The target is a Knr4/Smi1-like domain-containing protein from Gammaproteobacteria.

Target sequence: MSNLIKDLEHLLEKLPIDYKNALLSGSVFEADFKDDEEHWYSPFILWSKEEVESYQPDYGSELSSYLAIGSNGGGETYLLNLIDESVSVCDLIAGKDSLEYVAQNYSELLALLNN

Starting antibody Fv, numbered sequentially along each chain: VH: QVQLPESGPRLVKPSETLSLTCSVSGESVSTGFIHWTWIRQHPGKGLEWIGNINARGRTKYSPSLKTRLTISIDTSKNQFYLRLNSATAADTAVYYCARQTYGYPFTPGPNHYTDVWGQGTTVTVSS VL: DIVMTQSPLSLPVTPGEPASISCRSSQSKKNKKRTIKVDWYLQKPGQSPQLLIYLTSNRYSGVPDRFSGSGSGTYFTLKISRVEAEDVGVYYCMQSKSGPKTFGQGTKVEIK

Backbone model:
Amino acid sequence: MSNLIKDLEHLLEKLPIDYKNALLSGSVFEADFKDDEEHWYSPFILWSKEEVESYQPDYGSELSSYLAIGSNGGGETYLLNLIDESVSVCDLIAGKDSLEYVAQNYSELLALLNN
Amino acid sequence: QVQLPESGPRLVKPSETLSLTCSVSGESVSTGFIHWTWIRQHPGKGLEWIGNINARGRTKYSPSLKTRLTISIDTSKNQFYLRLNSATAADTAVYYCARQTYGYPFTPGPNHYTDVWGQGTTVTVSS
Amino acid sequence: DIVMTQSPLSLPVTPGEPASISCRSSQSKKNKKRTIKVDWYLQKPGQSPQLLIYLTSNRYSGVPDRFSGSGSGTYFTLKISRVEAEDVGVYYCMQSKSGPKTFGQGTKVEIK
Repeated sequence: MSNLIKDLEHLLEKLPIDYKNALLSGSVFEADFKDDEEHWYSPFILWSKEEVESYQPDYGSELSSYLAIGSNGGGETYLLNLIDESVSVCDLIAGKDSLEYVAQNYSELLALLNN
Repeated sequence: QVQLPESGPRLVKPSETLSLTCSVSGESVSTGFIHWTWIRQHPGKGLEWIGNINARGRTKYSPSLKTRLTISIDTSKNQFYLRLNSATAADTAVYYCARQTYGYPFTPGPNHYTDVWGQGTTVTVSS
Repeated sequence: DIVMTQSPLSLPVTPGEPASISCRSSQSKKNKKRTIKVDWYLQKPGQSPQLLIYLTSNRYSGVPDRFSGSGSGTYFTLKISRVEAEDVGVYYCMQSKSGPKTFGQGTKVEIK
């Protein structure tokens, strides 16, 4: 169980600009990856601001610089690294040891998706 | 509250198209990130996932049925549909529509699970 | 496709005794630290399936605490700590992470 982040306003200045713009525009969507098999035919689901604030998993202190921005509906979350802007996927059950690089930033993540 | 009655012909001739309707009540088919789902159960056998559709028309199909299968949605009628072309006796089954949804608001986690099922409708493919 | 294999296929039980059903997936993910997740359903006689367990170990709302799920890697278990007469029916596991969702064959639980 994560400690819920109740208010993203304190993090706005720390967000990568491309993700911040999506968040402020209210962008919410679900899309398949272009390489569906590489991603186990699981979609990327972008969370709303309210969902980001409500759904933060507790991956422990080693991942304290990460913000969960979405999920795949199968017990995994997509984590934005607030230090280097990369996006990774992490399993809710296996936790931090399952962390796997996906994209170097939010914009590059979008380039991996259909629409 | 949410109900998913299935309807359509109960008898389909071989080589014809099996067509079913799921009428959703108690919730809009345009709701959030829901996958509106078809599942079937063959006589004396287990469950088989057929495919699903979301409110934007994004579909996923079972590979074994993909070449014959179309799932569609009509948000104005609050319905979604199954069409299975070139029916054979192997398509005889009880057909369920179902709702795959997030476990929110009462459980943590970004997870889809199938929590509402229709009552099922039996379709027989026979001459 | 991931094949889910249940065992046993038939399980006669005595009320008050524990019961256990297993489900094994034919594959794991490339990154074995990212786990397969399994849902469990019960189909009582004459009824539609009902959800018992999701994400391997979480009980769905209203499901009695005598039901529990566990598993790791490719092996998953549903346990009933003390079987009741109302628990009869066919139990199915389902994996939901591969594009096509796949069910196990079912385990028929019936009173001896």

All structures and binding outcomes described here are computed predictions rather than measurements.

## Mutant 1: heavy K60, light S28

The edits are K to Q at heavy position 60 and S to T at light position 28. In CDR-H2, K60 forms salt bridges with target D32 and D36, while S28 in CDR-L1 grazes target W40. Predicted binding is far weaker, and the starting design remains the current lead. No reliable pose emerges, although the lost positive charge is a plausible cause.

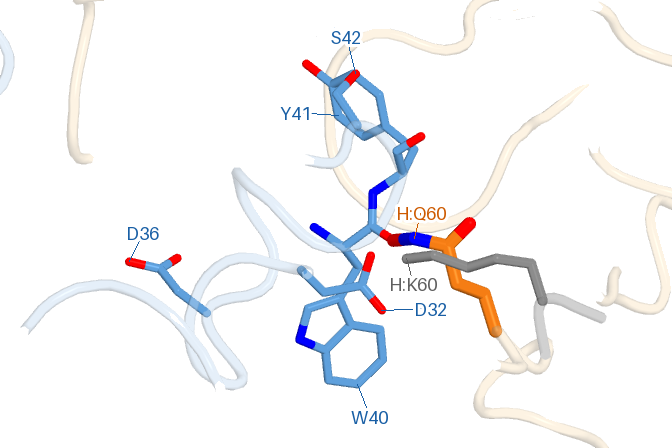
Heavy K to Q at position 60, with the old side chain gray, the new one orange, and target residues including D32 and D36 blue. In every panel, a dashed line is a polar contact in that particular model; the description keeps to bonds found in a majority of the models.

## Mutant 2: heavy Y104 and N111

CDR-H3 receives Y to L at position 104 and N to A at position 111. Y104 rests against target Y55, and N111 skims the target's G73–G75 loop. The pair is expected to help and becomes the current lead. L104 has no stable contact and A111 only brushes G73, but heavy Y102 gains hydrogen bonds to target W47 and S71 and settles against G73. The benefit may therefore be indirect, through better seating of Y102.

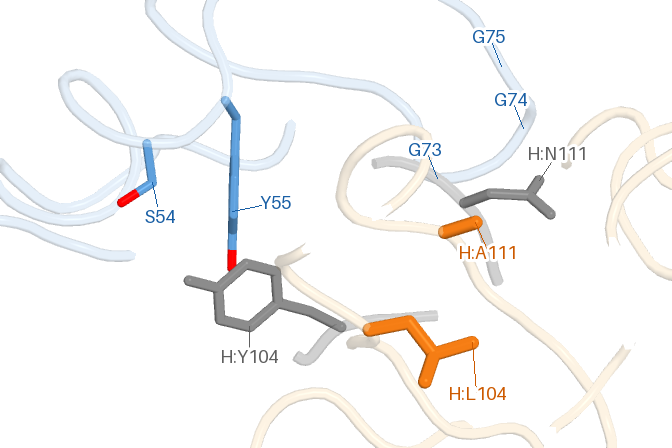
Heavy Y to L at position 104 and N to A at position 111, near target Y55 and G73–G75.

## Mutant 3: heavy H35

The edit H to W at heavy position 35 enlarges a CDR-H1 residue that lies against target E30 and hydrogen-bonds to it. Predicted binding hardly moves, so histidine stays. Tryptophan preserves those contacts, apparently adding no net advantage, while salt bridges elsewhere disappear, including that between heavy R58 and target E30.

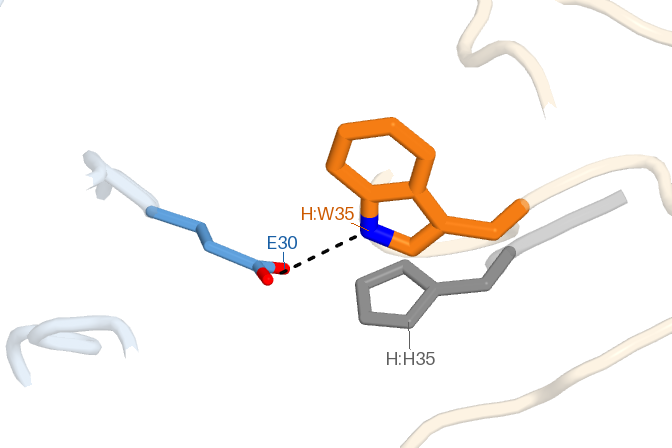
Heavy H to W at position 35, beside target E30.

## Mutant 4: light S96

In CDR-L3, S to T at position 96 alters a residue with no persistent target contact. The prediction is essentially unchanged, and the edit is dropped. Threonine also fails to engage the target, which probably explains the indifference.

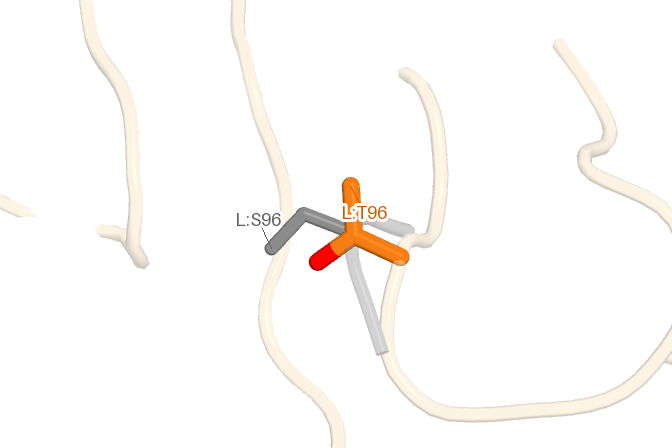
Light S to T at position 96, with no target residue near enough to draw.

## Mutant 5: heavy Y102, light K33

This mutant combines Y to D at heavy position 102 with K to R at light position 33. Y102 contacts target I45 and G73 and hydrogen-bonds to W47 and S71; K33, in CDR-L1, leans on target S98. Together the edits are expected to hurt badly, and neither is kept. The complex cannot be modelled with confidence, but replacing an aromatic ring with a carboxylate against an acidic target seems the likelier culprit.

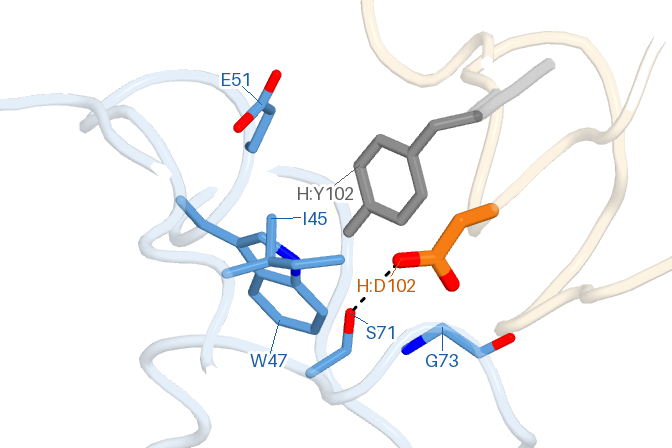
Heavy Y to D at position 102, among target I45, W47, E51, S71 and G73.

## Mutant 6: light K30 and S98

The light chain takes K to W at position 30 in CDR-L1 and S to Y at position 98 in CDR-L3. K30 sits against target W40, which light S98 only just reaches. Predicted binding is weaker, and the current lead stands. Both new rings meet W40, yet light T35 loses its packing with target D91, suggesting that the added bulk disturbs CDR-L1.

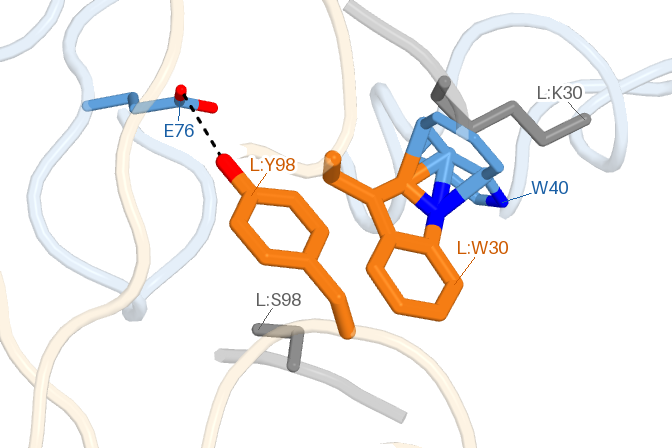
Light K to W at position 30 and S to Y at position 98 near target W40 and E76, with the old binder overlaid on the new pose.

## Mutant 7: light S98

Here S to G at light position 98 removes the side chain from a residue in marginal contact with target W40. The predicted effect is neutral, and serine is retained. Glycine makes a backbone-to-backbone hydrogen bond with W40, and light R34 gains packing against target E100, but these additions bring no evident benefit.

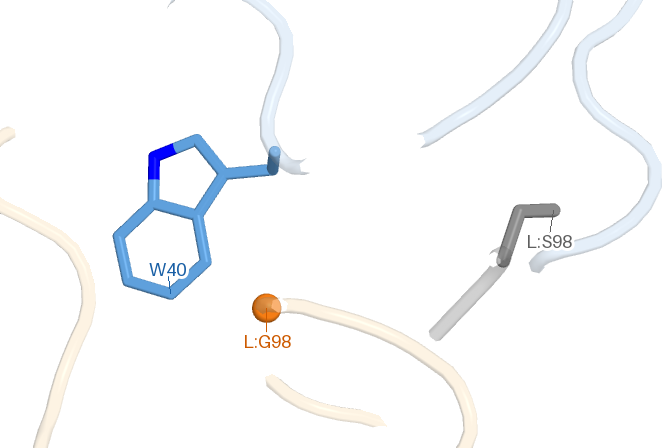
Light S to G at position 98 beside target W40, with the old binder overlaid on the new pose.

## Mutant 8: heavy Y102 and A111

Within CDR-H3, Y to L at position 102 accompanies A to K at position 111. Y102 engages target I45, W47, S71 and G73, whereas A111 scarcely meets G73. Modelled binding is much weaker, so both edits are discarded. L102 keeps only G73, K111 finds no lasting partner, and the pose shifts, drawing heavy F33 off target V28, F29 and E30. Leucine's inability to reproduce the tyrosine's hydrogen bonds is a likely cause, though the lysine may contribute.

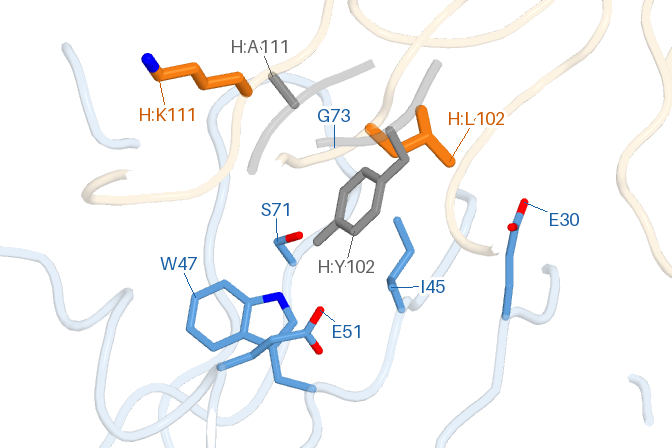
Heavy Y to L at position 102 and A to K at position 111, with target residues including I45, W47, S71 and G73.

## Mutant 9: heavy K60, light T35

The edits are K to Y at heavy position 60 and T to K at light position 35. K60 pairs with target D32 and D36, and T35 in CDR-L1 hydrogen-bonds to target D91 through backbone and side chain. A large loss of predicted binding leaves the current lead in place. No dependable structure results, and disruption of either polar site could be responsible.

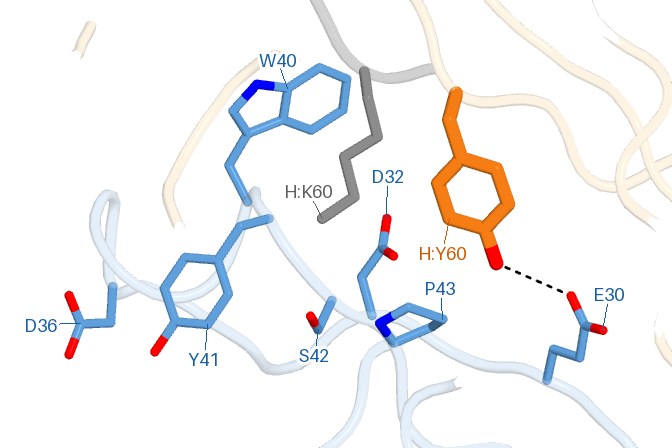
Heavy K to Y at position 60, with target residues including D32, D36 and Y41.

## Mutant 10: light L55

In CDR-L2, L to T at position 55 shortens a side chain that covers target G74 and G75. This edit alone is expected to hurt severely, and leucine stays. Threonine merely grazes target I93; meanwhile heavy F33 leaves target F29 and E30, and heavy Y102 loses its hydrogen bond to target W47. Leucine's nonpolar fit against the glycines may thus help position both chains.

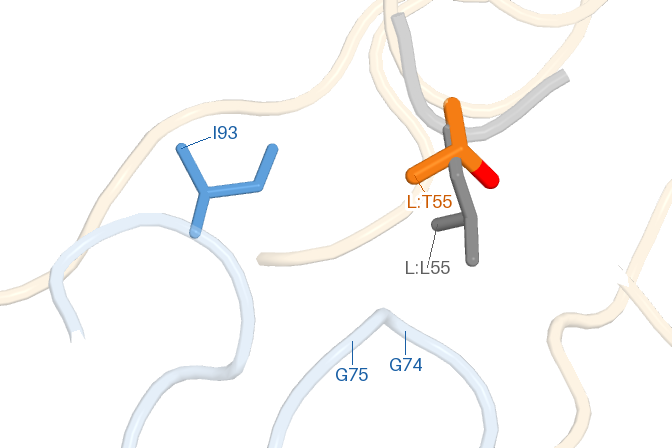
Light L to T at position 55, near target G74, G75 and I93.

## Mutant 11: light S28 and L55

The light chain carries S to W at position 28 and L to Q at position 55. In the current lead, S28 has no consistent contact and L55 lies over target G74 and G75. Predicted binding is again far weaker, and neither edit survives. W28 and Q55 only brush target W40 and G74, respectively. The pose shifts, creating heavy-chain hydrogen bonds but breaking the salt bridge from heavy R58 to target E30. As with threonine, a polar residue seems a poor substitute for leucine, although W28 may share the blame.

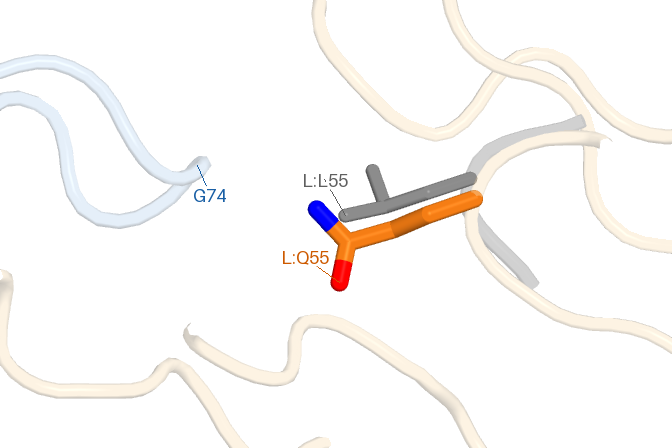
Light L to Q at position 55 beside target G74, with the old binder overlaid on the new pose.

## Mutant 12: heavy Y102, light R34 and K37

Y to F at heavy position 102 joins the CDR-L1 edits R to Y at position 34 and K to R at position 37. Y102 hydrogen-bonds to target W47 and S71, R34 forms salt bridges with target E76 and E100, and K37 pairs with target D91 while touching G75 and I93. The combination is expected to hurt greatly and is set aside. Without a trustworthy pose the cause is uncertain, but the missing hydroxyl at 102 and charge at 34 are both candidates.

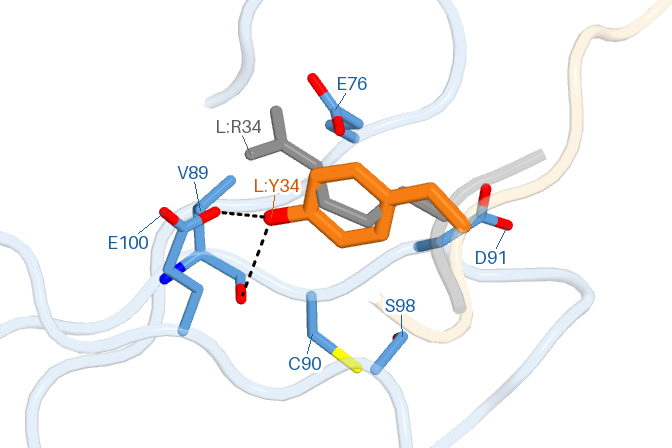
Light R to Y at position 34, with target residues including E76, V89, D91 and E100.

## Mutant 13: heavy F33, L104 and H112

The heavy chain receives F to R at position 33, L to Y at position 104 and H to F at position 112. F33, in CDR-H1, contacts target V28, F29, E30 and I45. In CDR-H3, L104 lacks a stable partner, and H112 rests on target G73, sharing a backbone hydrogen bond with it. Predicted binding is stronger, making this the current lead.

R33 still touches target E30 and I45, forms salt bridges with E30 and E51, and hydrogen-bonds to the L46 backbone. The restored Y104 regains target Y55, and F112 adds I45 while holding G73. Better charge matching and aromatic packing plausibly outweigh some packing lost elsewhere, though no single edit can be credited.

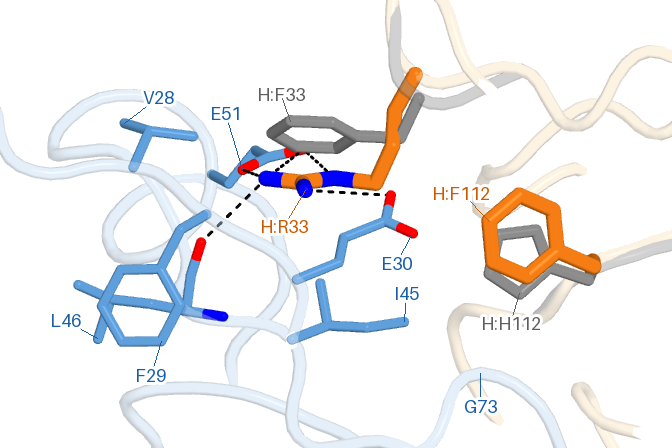
Heavy F to R at position 33 and H to F at position 112 near target E30, I45, E51 and G73, with the old binder overlaid on the new pose.

## Mutant 14: light K101

The edit K to P at light position 101 affects a CDR-L3 residue without sustained target contact. It is expected to help and is carried forward. Proline makes no steady contact either, but heavy R58 regains packing with target D32, heavy Y102 trades target Y55 for I45, and heavy Y104 hydrogen-bonds to target E51. Proline may act indirectly by stiffening the loop.

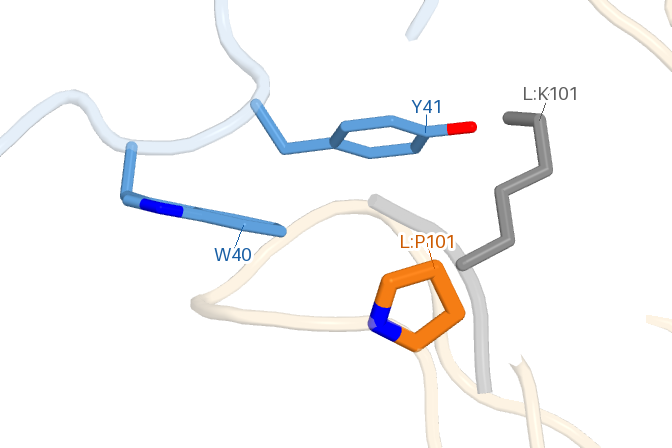
Light K to P at position 101, near target W40 and Y41.

## The resulting design

Mutant 14 is the best design, with far stronger predicted binding than the start. It carries heavy R33, A111 and F112 and light P101, while heavy position 104 is back to its original tyrosine.

Final sequence: VH: QVQLPESGPRLVKPSETLSLTCSVSGESVSTGRIHWTWIRQHPGKGLEWIGNINARGRTKYSPSLKTRLTISIDTSKNQFYLRLNSATAADTAVYYCARQTYGYPFTPGPAFYTDVWGQGTTVTVSS VL: DIVMTQSPLSLPVTPGEPASISCRSSQSKKNKKRTIKVDWYLQKPGQSPQLLIYLTSNRYSGVPDRFSGSGSGTYFTLKISRVEAEDVGVYYCMQSKSGPPTFGQGTKVEIK

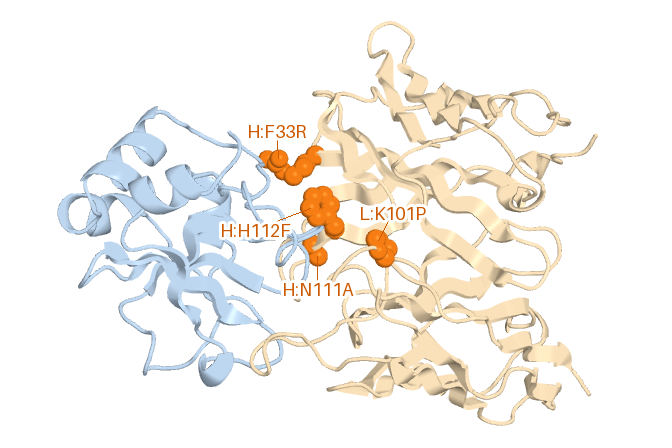
The final complex, with the target pale blue, the binder pale orange, and side chains that differ from the start as orange spheres.

The predictions favor basic side chains facing the target's acidic patches: heavy R33, R58 and K60 around E30 and D32, light R34 at E76 and E100, and light K37, alongside the hydrogen-bonding light T35, at D91. They also favor aromatic or nonpolar cover for target I45 and G73–G75, supplied by heavy Y102 and F112 and light L55, with the tyrosine also hydrogen-bonding to target W47 and S71. Proline at light position 101 appears to support this arrangement.

The clearest thing to avoid is a polar replacement for light L55. Combined edits also argue, less directly, against replacing heavy Y102, removing the charge of heavy K60 or light R34, and crowding target W40 with large rings.